# Nanobody replacements against PqqD

The target is coenzyme PQQ synthesis protein D (PqqD) from Pseudonocardiaceae.

Target sequence: MSTEQATRIAVGPIRAVNENEYVATVDGGEHRVLLPHWLLAKLVAREYCQDELDGPRAVEAAVRALVEVHPGRPLPDVIEVDRLVRAEHDYLDHLASRLCRH

Starting nanobody, numbered sequentially along the chain: QVQLQESGGGLVQAGGSLRLSCAASGSILSGYVMGWYRQAPGKEREFVATISSSGSTDYADSVKGRFTISRDNAKNTVYLQMNSLKPEDTAVYYCAVFRILLERGGRPRVYWGQGTQVTVSS

Here is the predicted structure of the unmutated complex.
């Protein structure tokens, strides 16, 4: 159920405001995604995940991981990825699995 | 091309301190994140600390309060001050330098040092 919902959402376009903040369109609605560059630095160590250094790709993964761990909940207007990693004990693993599966 | 050389590793008793250095040779790396990672035998490499070009830092929870990262942009060098060392800190420590791409489809590049051994005895 939750993985299927995460796959079905339409994510994009995504634009960078800077290396720490993006605006993502999800199912036609705009969301701010706060994805600090040092969070991507934490992911670099996990299983040689070079693709995670692509900010927009990492934003898409972060949105899909949030849908996976919070199925059926509306996405917040501001998605604070650092807070999710700290507050949701499975979120980082879901995010990493979407970035590091190669 | 960027070449990274770590130094400062060694054997130390638990509770002791070490200071690691990583000098980047070649050009000045403006805009790059510099960081430290470690890998213990039989384990995957893990994040330790990062510092941005503007000096913003972050740390793995396991080292917060004990380790301090800093950089000297004039010398193109990053440091890791490691205090209150524990046997669990035993690992090869790697310096890394990279940029976050802001547009999709680029080719990300991580430059890694060769590593320096840190061994903390009980």
């Amino acid at each position: 159920m939750s993985t299927e919902q995460a796959t079905r959402i339409a994510v994009g376009p995504i634009r960078a405001v800077n290396e720490n903040e993006y605006v993502a369109t999800v199912d036609g609605g705009e969301h701010r995604v706060l994805l600090p560059h040092w969070l991507l630095a934490k992911l670099v160590a996990r299983e040689y995940c070079q693709d995670e250094l692509d900010g927009p790709r990492a934003v898409e993964a972060a949105v899909r991981a949030l849908v996976e761990v919070h199925p059926g909940r509306p996405l917040p207007d501001v998605i604070e990825v650092d807070r999710l990693v700290r507050a949701e004990h499975d979120y980082l693993d879901h995010l990493a699995s979407r970035l590091c599966r190669h | 091309q960027v070449q990274l050389q770590e130094s400062g590793g060694g054997l130390v008793q638990a509770g002791g301190s070490l200071r690691l250095s990583c000098a980047a040779s070649g050009s000045i790396l403006s805009g790059y994140v510099m960081g430290w990672y470690r890998q213990a035998p039989g384990k995957e490499r893990e994040f330790v600390a990062t510092i941005s070009s503007s000096g913003s830092t972050d740390y793995a929870d396991s080292v917060k309060g004990r380790f301090t990262i800093s950089r000297d942009n004039a010398k193109n060098t990053v440091y890791l001050q490691m205090n209150s060392l524990k046997p669990e800190d035993t690992a090869v420590y790697y310096c890394a330098v990279f940029r976050i791409l802001l547009e999709r489809g680029g080719r990300p590049r991580v430059y890694w040092g060769q590593g320096t051994q840190v061994t903390v005895s009980s």

All structures and outcomes here are computed, with each change judged from a predicted interface and never measured.

## Trial 1

R99Y + I100Y + G105R makes predicted affinity much lower, so the starting nanobody remains the parent, the best design so far. In its CDR3 loop, I100 rests against target H37 and L40, while R99 and G105 only graze the target. Three larger side chains may crowd the loop, but the variant has no reliable pose to confirm this.

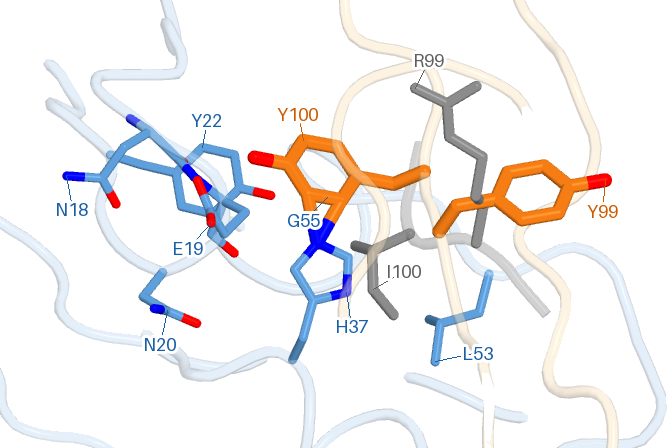
I100Y and R99Y near target H37 and L53, with old side chains gray, new ones orange and target residues blue. Here and below, any dashes link polar atoms that lie close in one sampled model; the text counts only contacts that most of the models share.

## Trial 2

With L102I + R104V + P108A, computed binding goes down. The parent's L102 lies against target A16, N18, E19 and Y22, its R104 forms a salt bridge with target E60, and its P108 touches target L53. Valine cannot make that bridge, but an uncertain pose leaves the cause open.

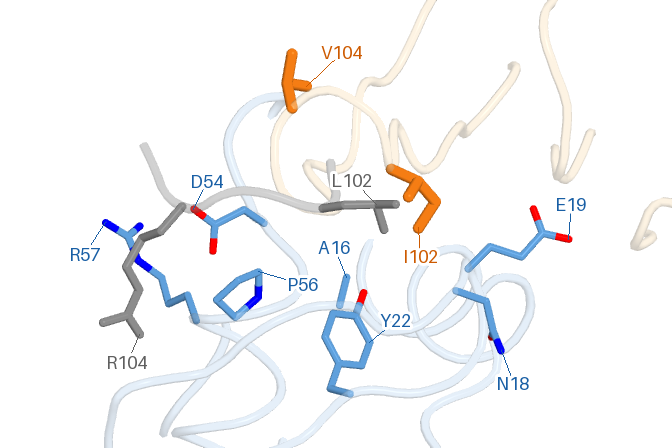
L102I and R104V near target A16, Y22 and P56.

## Trial 3

The modelled interface deteriorates with V33Y + R104Y. In the parent, V33 of CDR1 contacts target H37, and R104 leans on target P56. Tyrosine brings a ring to both sites and removes the charge that pairs with target E60. Neither ring can be placed with confidence.

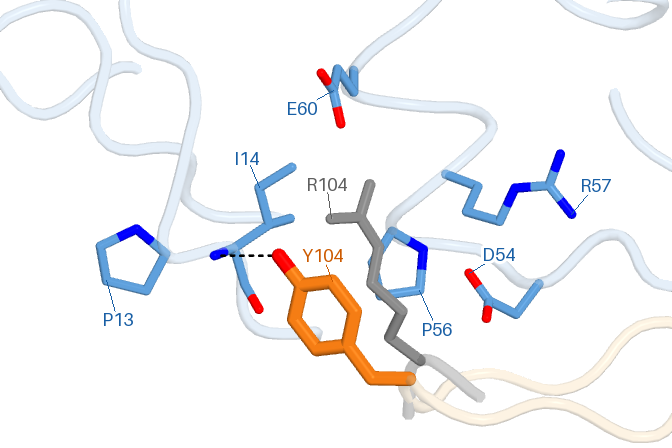
R104Y near target P56 and E60.

## Trial 4

L101I + L102N sends computed binding sharply down, leaving no dependable pose. The parent's L101 makes backbone hydrogen bonds with target L53 and G55. Isoleucine branches close to the backbone and might disturb that pairing, while asparagine offers less nonpolar surface to target A16 and Y22.

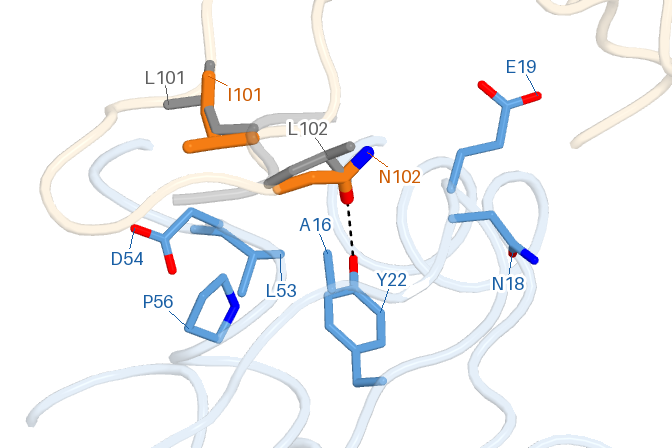
L101I and L102N near target A16, Y22 and L53.

## Trial 5

For T50F + I100Q, predicted affinity is far lower. In the parent, T50 of CDR2 sits against target A41 and I100 against neighboring L40, both in a helix. A ring may be too large at the first site and an amide too polar at the second, though the binding position is unresolved.

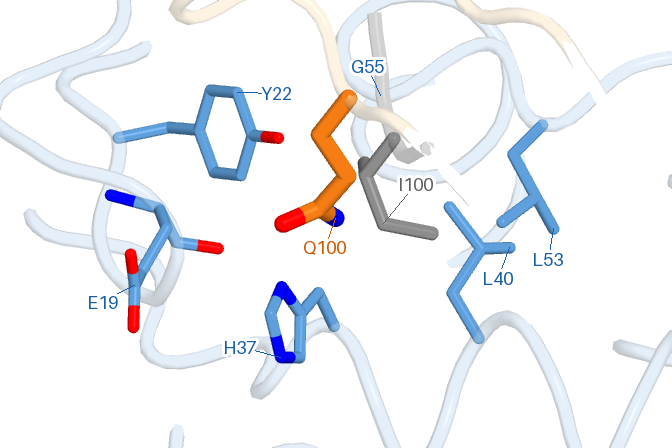
I100Q near target H37 and L40.

## Trial 6

V33L + R104D + G105R makes the modelled interface deteriorate badly. Leucine enlarges the side chain facing target H37, aspartate reverses the charge that paired with target E60, and arginine replaces a flexible glycine beside target D54. Without a trustworthy pose, their effects cannot be separated.

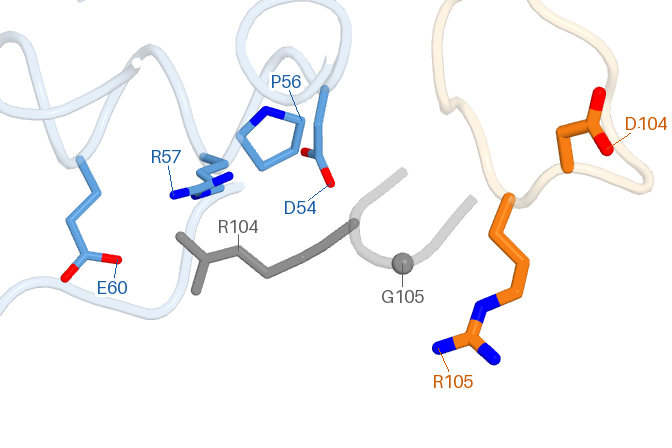
R104D and G105R near target D54 and E60, with the variant laid onto the parent's pose.

## Trial 7

Computed binding goes down steeply with S52K + D58A + R104K. The parent's CDR2 meets target H37 through S52 and target W38 through D58. Lysine preserves the charge at binder position 104 but is much longer than serine at 52. The new contacts are too uncertain to identify a cause.

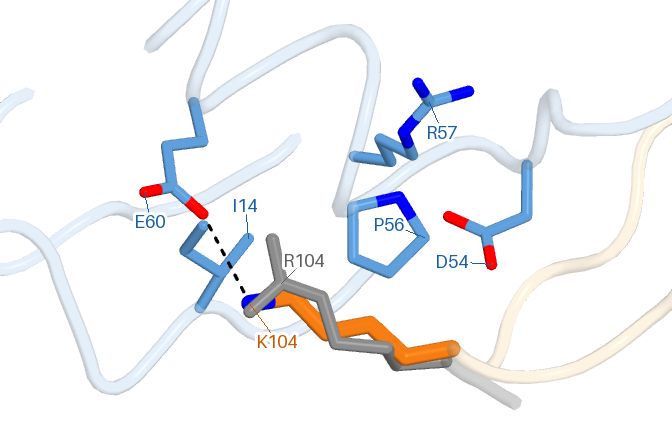
R104K near target P56 and E60.

## Trial 8

With D58G + R104Y + R107G, predicted affinity is higher, and this variant becomes the parent. Binder Y104 keeps the contact with target P56 but gives up the salt bridge. G107 grazes target D51 and E52, where arginine had no stable contact.

Glycine at binder position 58 only brushes target W38, yet CDR2 gains hydrogen bonds: S52 and S54 to target E19, and the S56 backbone to target H37. Removing a side chain may let CDR2 settle closer, although no replacement is tested alone.

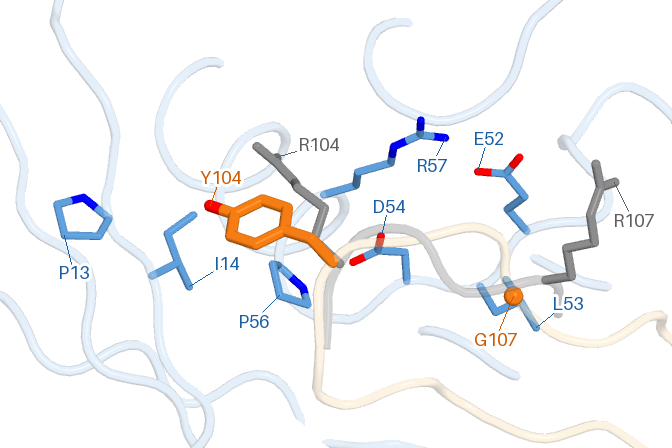
R104Y and R107G near target E52, D54 and P56.

## Trial 9

The modelled interface improves with V33Y + L101R, giving the next parent. Binder Y33 retains the contact with target H37 and adds a hydrogen bond to target E19. R101 keeps the backbone bond to target G55, loses the one to L53 and lies along D54, an acidic neighbor that may suit arginine.

Binder S56 gains another hydrogen bond to target H37, while S52 and I100 lose contact with it. Both tyrosines from trial 3 are now present, so their value seems to depend on the surrounding sequence.

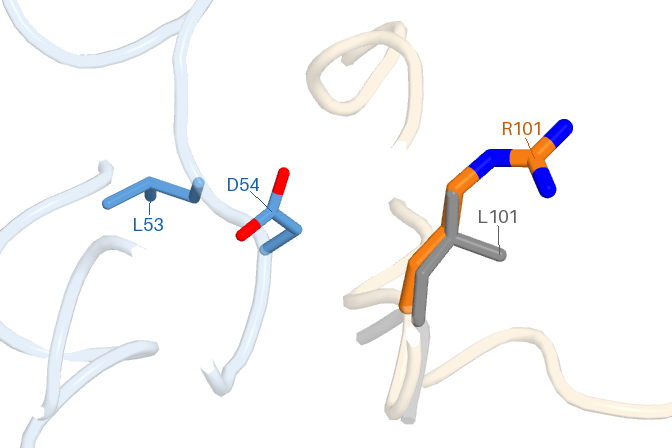
L101R near target L53 and D54.

## Trial 10

T50Y + E103D + Y104W leaves predicted affinity much lower, with no credible pose. The parent's T50 now contacts target W38 and A41, E103 skims target D54 and P56, and Y104 rests on that proline. As in trial 5, a ring at binder position 50 may not fit against the helix.

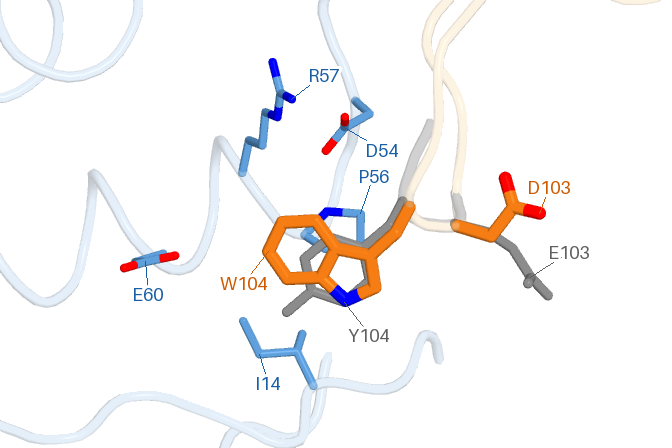
E103D and Y104W near target D54 and P56.

## Trial 11

After S54K + G58A, computed binding goes far down. Binder S54 donated a hydrogen bond to target E19, whereas lysine finds no steady partner despite its complementary charge. Binder A58 packs against target W38, but T50 loses that contact, S56 loses a hydrogen bond to target H37, and framework D61 loses its salt bridge to target R86. Even a methyl group may displace CDR2.

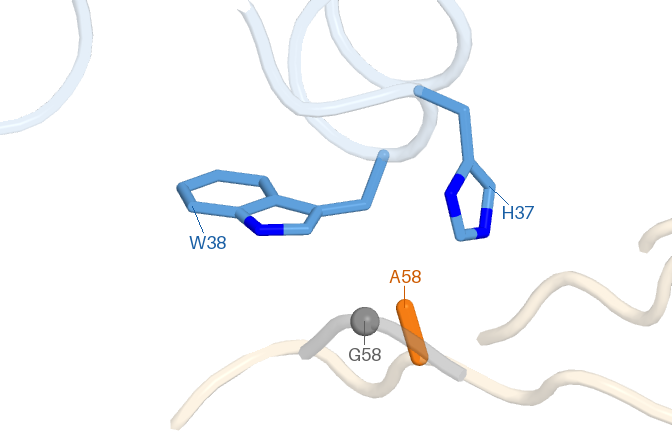
G58A near target H37 and W38.

## Trial 12

Y33N + S56T + L102Q leaves predicted affinity about the same, and the parent is kept. Binder N33 loses the hydrogen bond to target E19 and most contact with H37, but T56 bonds to that glutamate and S52 returns to the histidine. Binder Q102 still touches target A16, exchanging contact with E19 for a hydrogen bond to Y22. These gains and losses may cancel.

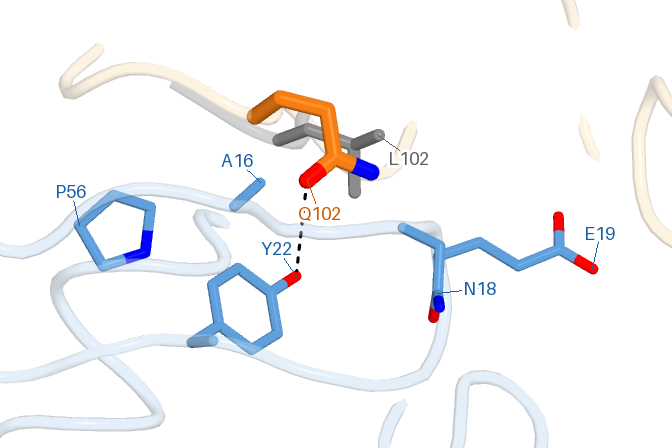
L102Q near target A16, E19 and Y22.

## Trial 13

The modelled interface deteriorates greatly with G58S + Y104L. Leucine still contacts target P56, and serine, like glycine, only skims target W38. However, binder T50 again loses target W38, and S56 again loses a hydrogen bond to target H37. The same losses in trial 11 suggest that this arrangement of CDR2 needs glycine at 58.

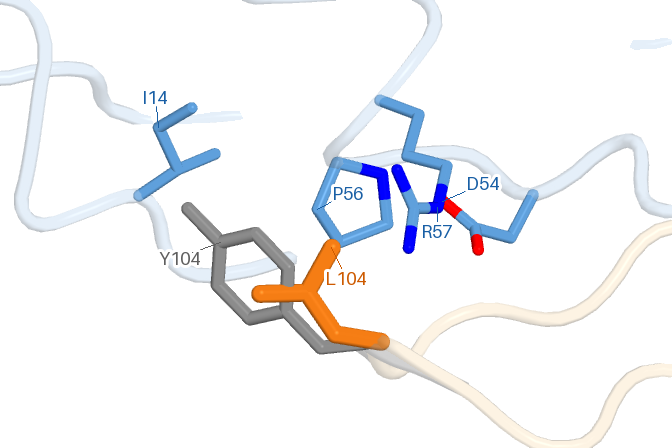
Y104L near target D54 and P56.

## Trial 14

S54R + R99Y + I100F gives far lower predicted affinity. Binder R54 turns the hydrogen bond with target E19 into a salt bridge, and F100 reaches target L53 as well as L40. Meanwhile Y99 loses arginine's faint contact with target L53, and F98 leaves target V44. Extra bulk may shift CDR3, but the contacts do not fully explain so large a drop.

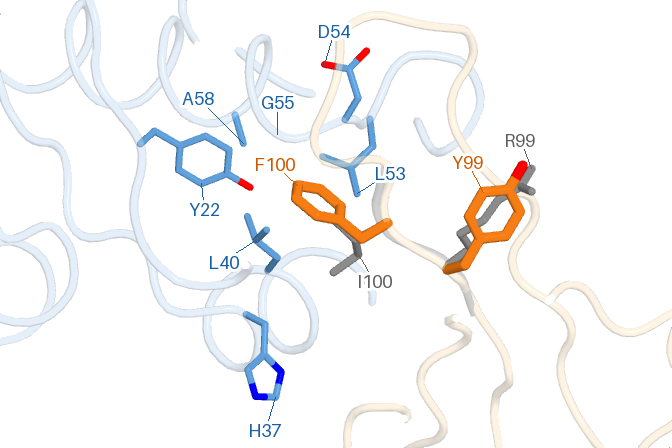
R99Y and I100F near target L40 and L53.

## Trial 15

Computed binding goes up with S53P + P108G, and both replacements enter the parent. Binder position 53 has no stable target contact before or after. The old P108 lay against target Q50 through L53, whereas glycine only brushes D51 and E52. Elsewhere, binder L102 regains target N18. Proline may stiffen CDR2 while glycine relaxes CDR3, but the contacts alone do not account for the gain.

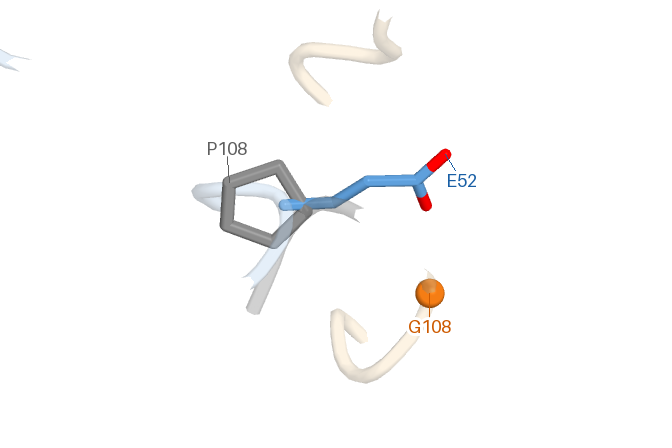
P108G near target E52, with the old binder laid onto the new pose.

## Trial 16

With Y33H + Y104D, the modelled interface is essentially unchanged, so the parent stays. Histidine preserves the packing against target H37. Binder D104 gives up target P56 and approaches the like-charged D54. That cost may be offset by a new backbone bond from binder R99 to target L53 and a salt bridge from R101 to target E52.

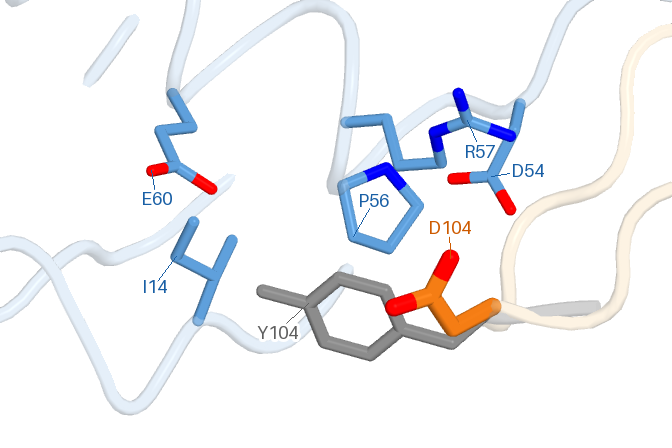
Y104D near target D54 and P56.

## Trial 17

Predicted affinity is lower for T57V + I100V. Binder position 57 only grazes target H37 with either side chain, and V100 still reaches target L40. However, binder R101 loses its packing on target D54 and L102 loses target N18. The shorter valine may support this stretch of CDR3 less well than isoleucine.

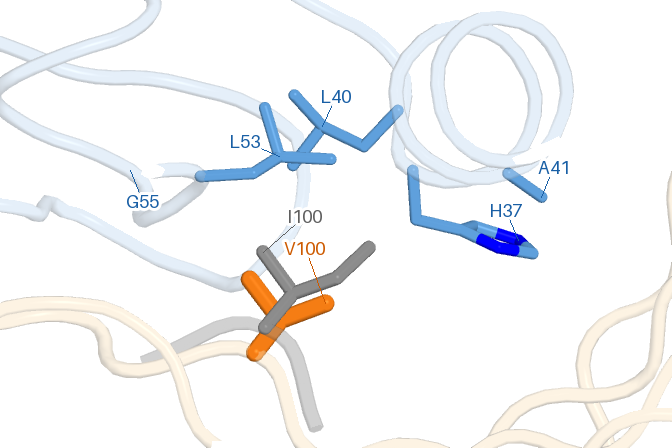
I100V near target L40 and L53.

## Trial 18

Y104D + G107I takes computed binding a long way down. Binder D104 makes only faint contact around target P56. Where glycine grazed target E52, I107 packs against target L40, V44 and L53 and forms a backbone bond with L53. Yet binder I100 loses target L40, and S52 and S54 lose target E19, although Y33 bonds to it. Since Y104D was tolerated in trial 16, a rearrangement driven by isoleucine is the likelier cause.

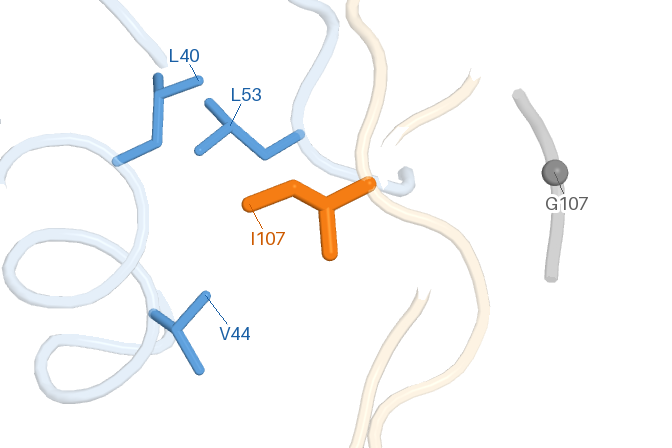
G107I near target L40, V44 and L53, with the old binder laid onto the new pose.

## Trial 19

With I100Y + G105P, the modelled interface deteriorates severely. Tyrosine keeps target L40, adds L53 and hydrogen-bonds to the backbone of H37 and A41. Proline, which lacks an amide hydrogen, loses the backbone bond that binder G105 made with target D54. Binder R101, L102 and Y104 also lose packing on target D54, N18 and P56 respectively, suggesting that the loop pays for the ring's new contacts.

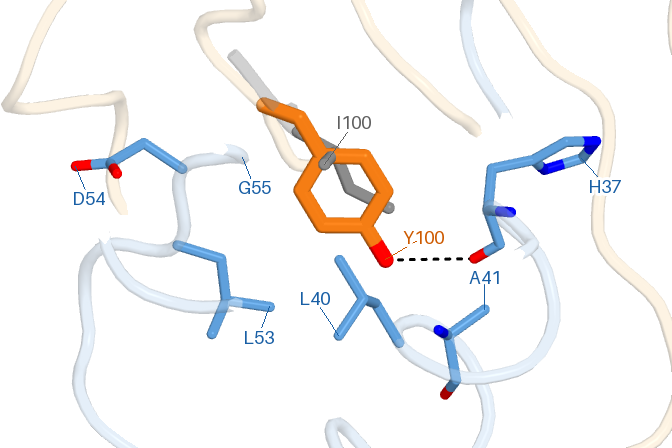
I100Y near target H37, L40, A41 and L53.

## What the target wants

The best design overall comes from trial 15 and carries V33Y + S53P + D58G + L101R + R104Y + R107G + P108G. Its predicted affinity is far higher than the starting nanobody's, and its modelled interface is moderately confident.

Final sequence: QVQLQESGGGLVQAGGSLRLSCAASGSILSGYYMGWYRQAPGKEREFVATISPSGSTGYADSVKGRFTISRDNAKNTVYLQMNSLKPEDTAVYYCAVFRIRLEYGGGGRVYWGQGTQVTVSS

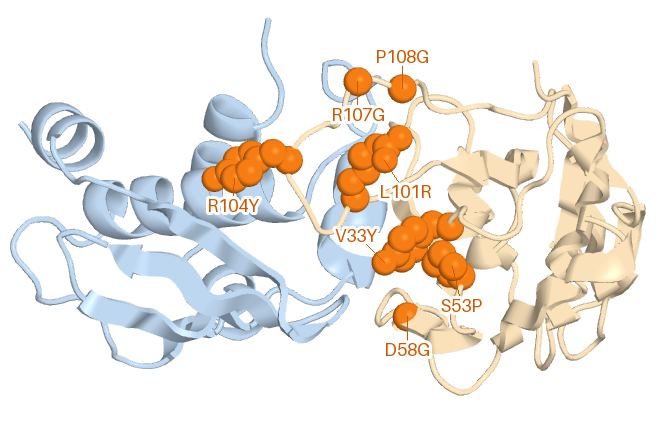
The final complex, with the target pale blue, the binder pale orange and side chains that differ from the start as orange spheres.

The predictions favor aromatic and nonpolar cover for the target helix around L40, A41 and V44, supplied by binder Y37, F47, F98, I100, V110 and W112. Of these, only I100 was varied, and every variant replacing it scored lower, always with other replacements present.

Around target E19 and H37, the models favor small hydroxyl side chains at binder positions 52, 54 and 56, a ring at 33, and glycine at 58, with T50 against target W38. Binder D61 adds a salt bridge to target R86.

Target D54 and G55 take backbone hydrogen bonds from binder R101, G105 and G106, flanked by L102 on target A16 and Y104 on target P56. Positions 102 and 104 can accept polar residues in some combinations.

The predictions argue against rings at binder positions 50 and 100, long basic side chains at 52 and 54, and replacing the glycines at 58, 105 and 107. They favor preserving the fit of both loops over adding contacts at any one residue.